Minibinder recognition of the cell shape determination protein CcmA

The target was the cell shape determination protein CcmA from Bacteria division WOR-3.

Target sequence: MAKNRSESKLDTVIGPDTTIKGDIRIAGSLRLDGQVEGKIDAGETFLAGPKSFLKGELHCRDAVIAGRVEADVFAKETVELQTGSQVFGNINCKGLIIQKDSFFEGSCSMSKGQEDVAQSG

Starting minibinder: GETFLVIEADEDDNGKYDRTFKIPYSELNGGDVFTPESVVNGKLPIPDLKPTKQTEDEVTLTFRAYFIEQ

Modelled complex:
């Protein structure tokens, strides 16, 4: 019997004392509290804690970032820059949320929702 | 003092932040949501902000965003 399972579930937590160099693929959501240099591919939400660091490339559905990210970010939906975050690079998303006391420098490309079929194409 | 969101924009894609917008945080409701609609249709309280690039499917801003107190 499924009850109240609509919230995003964490598949993986990378703890604060962990450093990873390489590529990481997670089917669901990932919380990063440590350091990663490389490519992260999360099928759902990427959550970066306040002391986290990502350098490289991020693919996800949604990103919620409170730490430092120096990366190209490819989010299918929303990127949220939480208080204290520092983000450098190019963000691709549908929407960008900038919370108080966040920092961003780079480019943000925001796609419109579902693509319409162009008749004159 | 009061908290402001500062956006320094490179509207011409020339590598220079040629435009600066300063928005009181009190005018932002629950954080800014930047979407093609809010940027193009002026729904954000950021008058005259122009995208660096705009196509049928995509709106691009090139900028630096940070907060200050005054």
């Amino acid at each position: 019997m499924a009850k109240n399972r609509s919230e995003s579930k964490l598949d993986t937590v990378i703890g604060p004392d962990t450093t990873i160099k390489g590529d990481i693929r997670i089917a669901g959501s990932l919380r990063l509290d440590g350091q990663v240099e490389g490519k992260i591919d999360a099928g759902e939400t990427f959550l970066a804690g306040p002391k986290s660091f990502l350098k490289g490339e991020l693919h996800c559905r949604d990103a919620v970032i409170a730490g430092r990210v120096e990366a190209d970010v490819f989010a299918k939906e929303t990127v949220e820059l939480q208080t204290g975050s520092q983000v450098f690079g190019n963000i691709n998303c549908k929407g960008l949320i900038i919370q108080k006391d966040s920092f961003f420098e780079g480019s943000c490309s925001m796609s419109k929702g579902q693509e319409d079929v162009a008749q004159s194409g | 003092g009061e908290t402001f969101l500062v956006i320094e924009a490179d509207e011409d894609d020339n590598g220079k932040y040629d435009r600066t917008f300063k928005i009181p945080y009190s005018e932002l409701n629950g954080g800014d949501v930047f979407t093609p609609e809010s940027v193009v249709n002026g729904k954000l309280p950021i008058p005259d902000l122009k995208p660096t690039k705009q196509t049928e499917d995509e709106v691009t801003l090139t900028f630096r965003a940070y907060f200050i107190e005054q």

Every structure and binding outcome described here was computed, and none was measured.

Trial 1. The mutation D32L replaced an aspartate in binder strand 3 that shared a backbone hydrogen bond with target I98. Predicted binding was improved, and the variant became the baseline. Leucine kept that bond. Elsewhere, binder F34 reached target M110 and binder T55 bonded to target K112, while binder P36 left target S111. Removing a charge beside a hydrophobic target strand may have helped, although the leucine itself made no new contact.

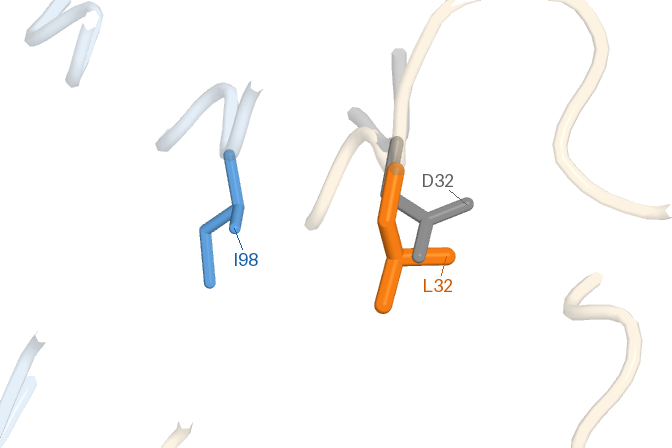
D32L beside target I98, with the old side chain in gray, the new one in orange and target residues in blue. Here and below, any dashes link polar atoms that lie close in one sampled model; only those that persist from model to model count as bonds in the text.

Trial 2. L32D/P36K/V40I restored the aspartate opposite target I98 and changed two residues of the binder helix: P36, which lay against target M110 and K112, and V40, which had no lasting contact. The variant was predicted to underperform the baseline and was dropped. D32 touched target I97 but lost the backbone bond, K36 only grazed the target, and I40 stayed clear. Binder F34 also lost its packing against target L96 and M110. The reversal at 32 may have been costly, as may a lysine near target K94 and K112.

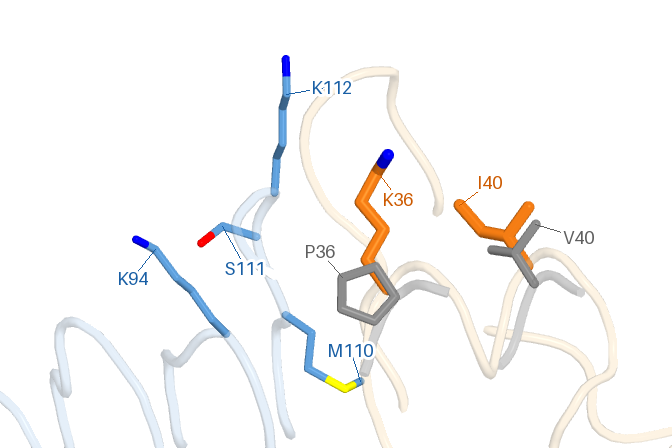
P36K and V40I, with target K94, M110, S111 and K112.

Trial 3. L32F/F34I/E56L altered the two residues whose backbones paired with target I98 and L96, and a loop glutamate that brushed target K112. The F34 ring also rested on target L96, I98 and M110. These mutations left predicted binding as it was and were not kept. Both backbone bonds survived, and F32 took up the packing on I98 that I34 gave up, which suggests compensation. L56 remained marginal, and binder L61 and T62 lost contacts with target M110 and S107, respectively.

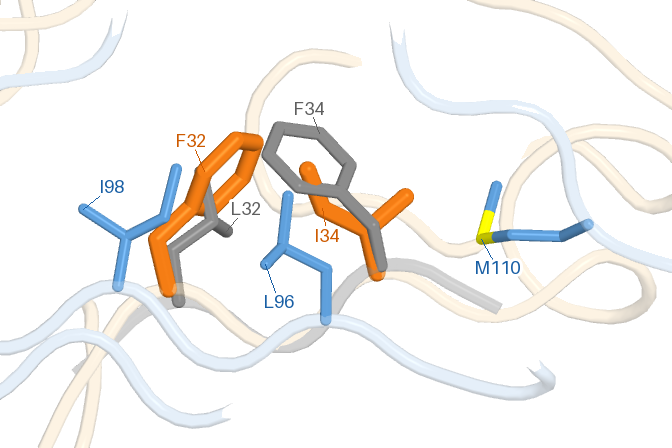
F34I and L32F, with target L96, I98 and M110.

Trial 4. F34Y/T35V/F63Y added a hydroxyl to two binder rings: F34, against target L96, I98 and M110, and F63 in strand 5, against target I98 and F104. The loop residue T35 had only skimmed the target. Modelled in complex, the variant was seemingly a far weaker binder, and it was discarded. Y34 retained only M110, losing even its backbone bond to L96, whereas Y63 kept its contacts and V35 stayed peripheral. Polar hydroxyls probably suited this hydrophobic patch poorly, though neither was tested alone.

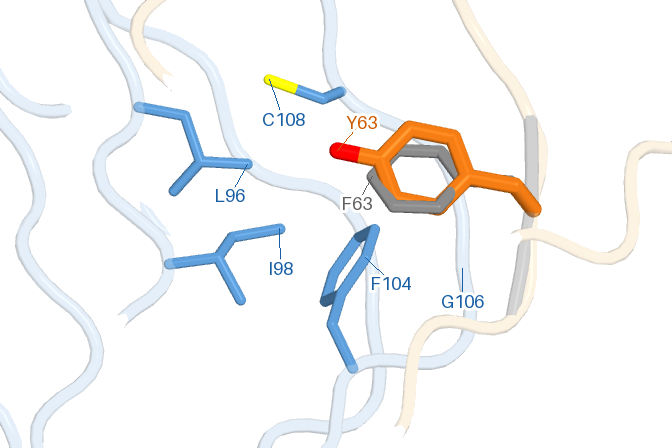
F63Y, with target L96, I98, F104, G106 and C108.

Trial 5. G31M/E58N/F67W changed a loop glycine that grazed target I98 and Q99, along with two strand 5 residues: E58, on target S109, and F67, along target I98 to D101. With these mutations the binder was predicted to bind more tightly, and it became the baseline. W67 lay along the target loop from Q99 to S102 and hydrogen-bonded to the backbone of Q99 and S102. M31 met target I97 and Q99, N58 made only glancing contacts, and binder F63 reached target L96. Tryptophan offers a broad ring with an NH donor that phenylalanine lacks, a plausible but not isolated source of the gain.

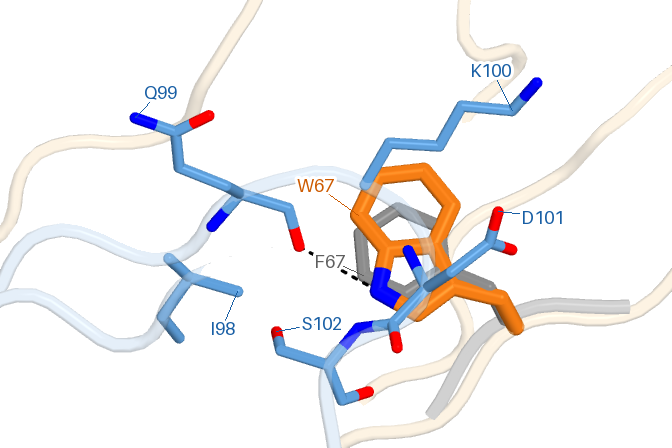
F67W, with target I98, Q99, K100, D101 and S102.

Trial 6. T55Q/T60N/W67Y replaced three hydrogen-bonding residues, whose respective target partners were K112, S109 and the backbone of Q99 and S102. Predicted binding was greatly impaired, and the baseline stood. Q55 had no lasting contact, while N60 still bonded to S109. Y67 kept the bond to Q99 but lost S102 altogether. Poorer coverage of the target loop may have contributed, as may the approach of binder E69 to the similarly charged target D101.

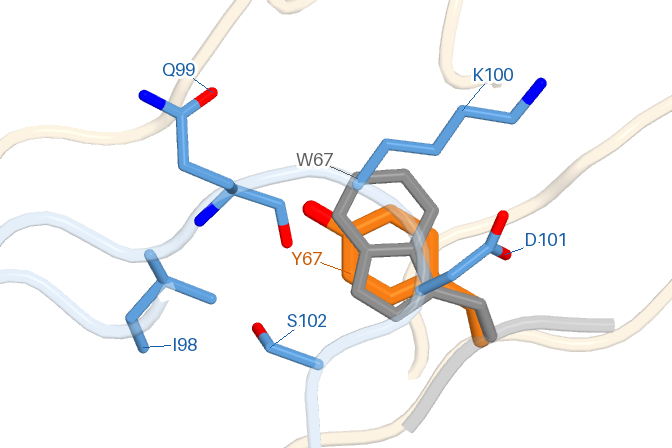
W67Y, with target residues I98 to S102.

Trial 7. F63I removed a strand 5 ring that rested on target L96, I98 and F104. The variant matched the baseline in predicted binding and was not adopted. Isoleucine touched only F104 among the three and retained the backbone bond to target G106. An aromatic ring therefore seemed dispensable here, with a smaller hydrophobic side chain sufficient.

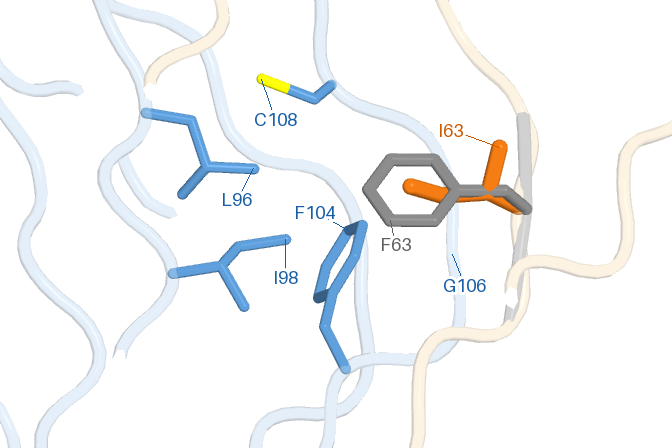
F63I, with target L96, I98, F104, G106 and C108.

Trial 8. V59L/T62L/W67L placed three leucines in strand 5, where V59 paired with the backbone of target M110, T62 hydrogen-bonded to target S107, and W67 covered target Q99 to S102. The mutations sharply weakened predicted binding and were rejected. L59 kept the backbone pairing, L62 exchanged a hydrogen bond for simple packing, and L67 touched only target D101. Leucine has no side-chain donor or acceptor, so the lost polar bonds and reduced loop coverage were likely causes.

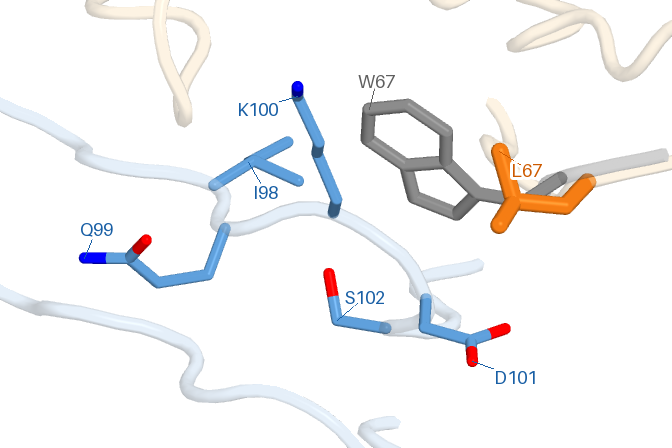
W67L, with target residues I98 to S102.

Trial 9. M31R/F34R/V59H replaced M31, on target I97 and Q99; F34, on target L96, I98 and M110; and V59, paired with target M110. The modelled variant appeared to be a far weaker binder and was set aside. The binder shifted on the target, and although H59 kept its backbone bond, neither arginine found a stable partner. Binder L32 and V33 also lost their hold on target I98 and I97. A charge facing the hydrophobic patch probably helped to dislodge strand 3.

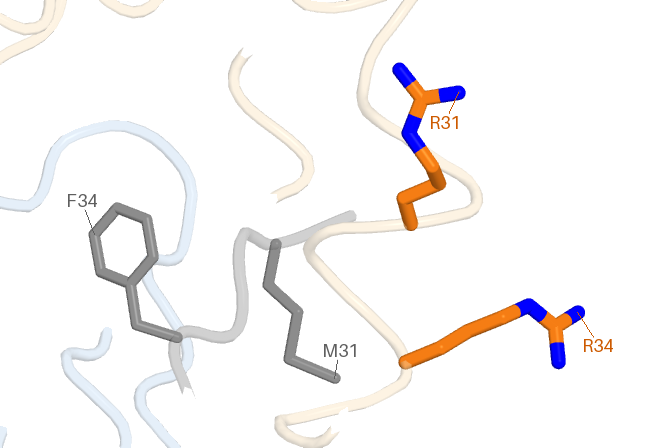
F34R and M31R, with the old binder laid onto the new pose and no target residue near enough to draw.

Trial 10. T55D changed a strand 4 threonine whose backbone hydrogen-bonded to target K112. With this mutation the binder was expected to bind about as tightly, and the baseline was retained. Aspartate made the same bond but formed no salt bridge with the lysine. A contact made through the main chain was presumably indifferent to this exchange.

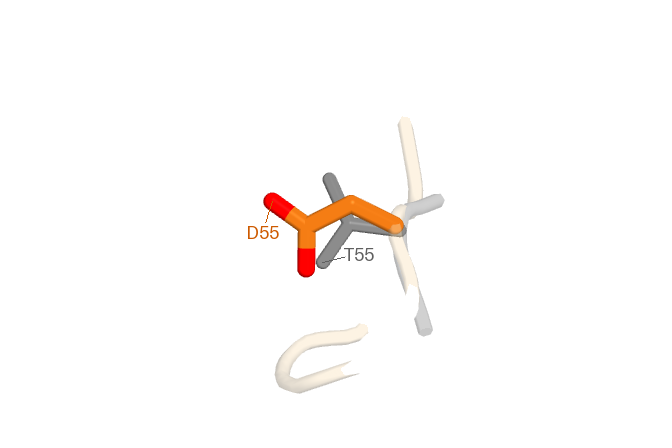
T55D, with no target residue near enough to draw.

Trial 11. A9V/M31S/P36Y altered A9 in strand 1, which had no lasting contact; M31, on target I97 and Q99; and the helix residue P36, on target M110 and K112. Predicted binding was improved, and all three mutations entered the baseline. V9 stayed off the target, S31 kept only Q99, and Y36 lay against K112. Binder V59 gained packing on M110. An aromatic ring can sit favorably along the aliphatic part of a lysine, but the contacts did not clearly explain the gain.

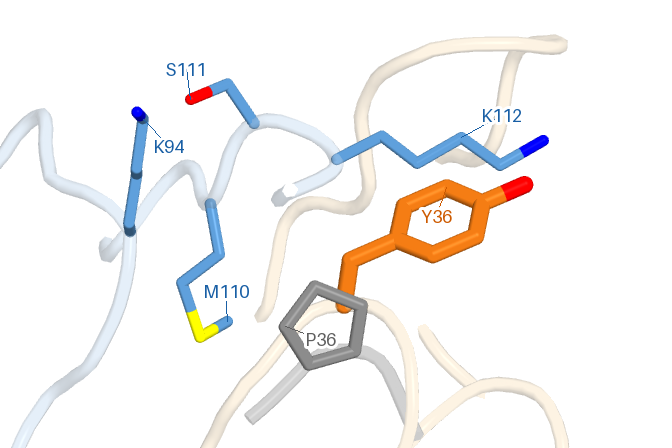
P36Y, with target K94, M110, S111 and K112.

Trial 12. N58T replaced a strand 5 asparagine that lightly brushed target S109, M110 and S111. The variant was computed to match the baseline and was not carried forward. Threonine settled against S109, and the backbone of binder E56 bonded to target K112. These additions apparently counted for little.

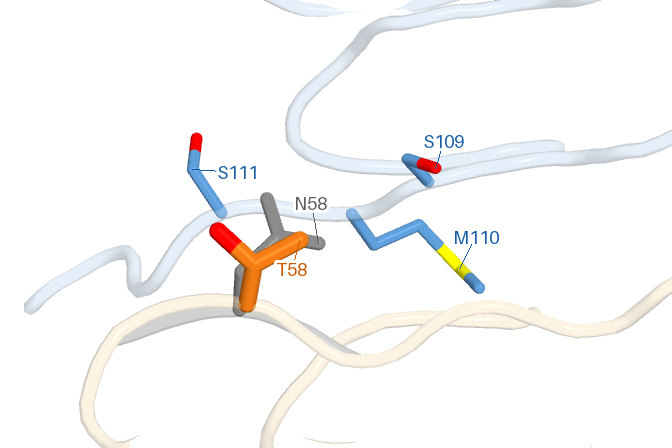
N58T, with target S109, M110 and S111.

Trial 13. K43I changed a binder loop lysine with no persistent target partner. The mutation left predicted binding essentially as it was, and the baseline stayed. Isoleucine found no partner either, as expected for a position outside the interface.

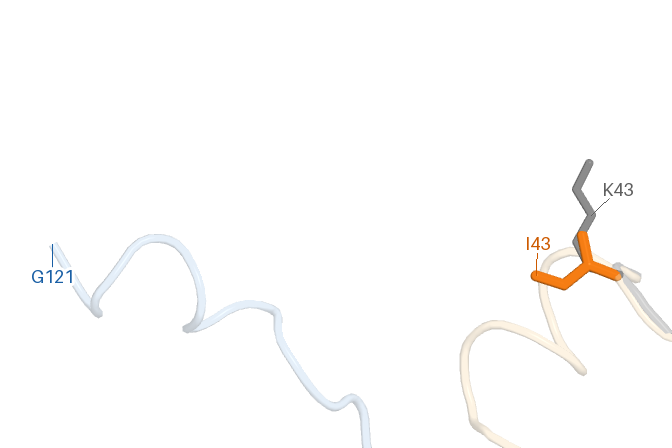
K43I, with target G121.

Trial 14. T3Q/Y36R/W67H replaced T3 in strand 1, against target K100; Y36, against target K112; and W67, along target Q99 to S102. In the modelled complex the variant seemed a weaker binder, and it was dropped. Q3 hydrogen-bonded to K100, and R36 spread over target M110, S111 and K112. H67 touched and bonded to target D101 alone, giving up both bonds to the loop backbone at Q99 and S102. That loss may have outweighed the new contacts, though a positive charge beside K112 could also have hurt.

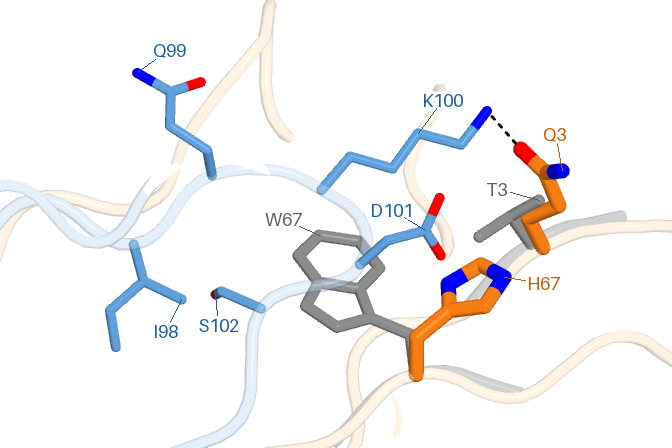
W67H and T3Q, with target residues I98 to S102.

Trial 15. F34P/L61F/R64F changed F34, on target L96, I98 and M110, and two strand 5 residues: L61, on target M110, and R64, on target F103 and E105. The variant was predicted to underperform the baseline and was not kept. F61 and F64 preserved the earlier contacts. P34 kept a backbone bond to L96 but no longer reached I98, which binder L32 now touched. A similar exchange had been tolerated in trial 3, so the contacts alone did not explain the decline. Proline's restricted backbone or crowding by the new rings may have been responsible.

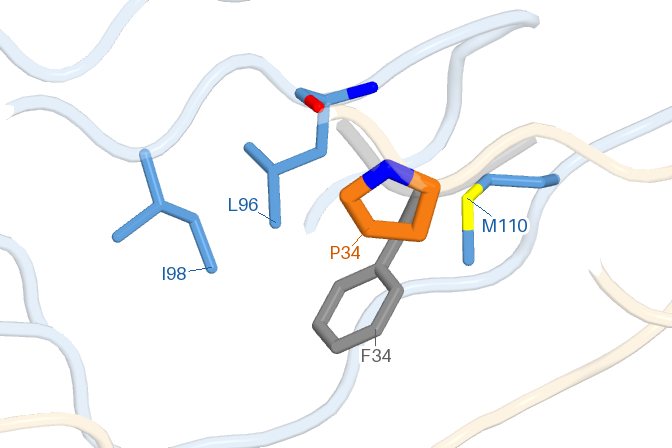
F34P, with target L96, I98 and M110.

Trial 16. T3D replaced the strand 1 threonine that leaned on target K100. With this mutation the binder was predicted to bind about as tightly, and the baseline was unchanged. Aspartate added a salt bridge to K100, while binder W67 lost its bond to target S102. The two effects may have cancelled, or the ion pair may have barely repaid the cost of shedding water.

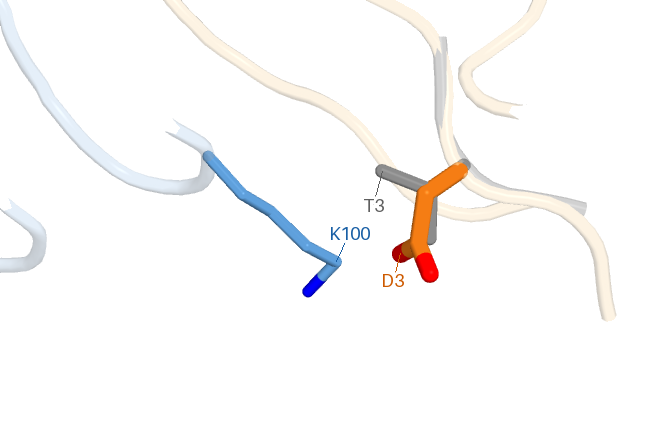
T3D, with target K100.

The best design overall was that of trial 11. It carried A9V/G31S/D32L/P36Y/E58N/F67W relative to the start, was predicted to bind far better, and had a confidently modelled interface.

Final minibinder: GETFLVIEVDEDDNGKYDRTFKIPYSELNGSLVFTYESVVNGKLPIPDLKPTKQTEDNVTLTFRAYWIEQ

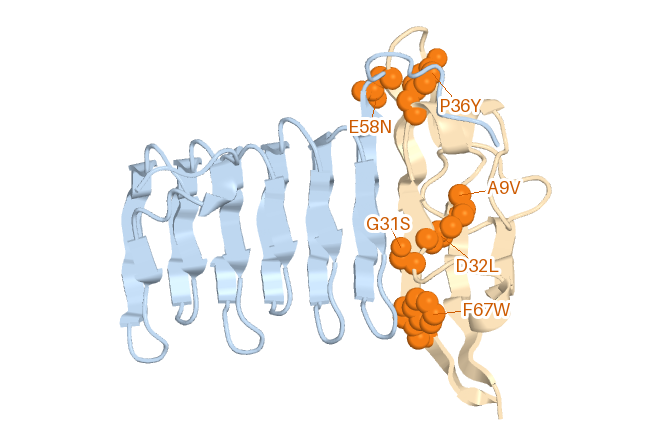
The whole final complex, with the target in pale blue, the binder in pale orange and side chains that differ from the start as orange spheres.

The predictions favored a binder that paired its backbone with two target segments: binder positions 32 and 34 with target I98 and L96, and binder 57, 59, 61, 63 and 65 with alternate target residues from K112 to F104. Hydrophobic side chains at binder 34, 59, 61 and 63 covered target L96, I98, F104 and M110. Phenylalanine suited 34 and 63, and isoleucine was tolerated at 63 alone and at 34 alongside L32F/E56L. Leucine was preferred to aspartate at 32, the only gain traced to a single mutation.

Around this core, the favored design had tryptophan at 67 to cover and hydrogen-bond the target loop from Q99 to S102, threonines at 60 and 62 to bond target S109 and S107, and tyrosine at 36 against target K112. The predictions disfavored variants with tyrosine, arginine or proline at binder 34, a positive charge at 36, or a smaller residue in place of W67, although each of these came with other mutations. Added peripheral contacts, even a salt bridge to target K100, brought no predicted gain by themselves.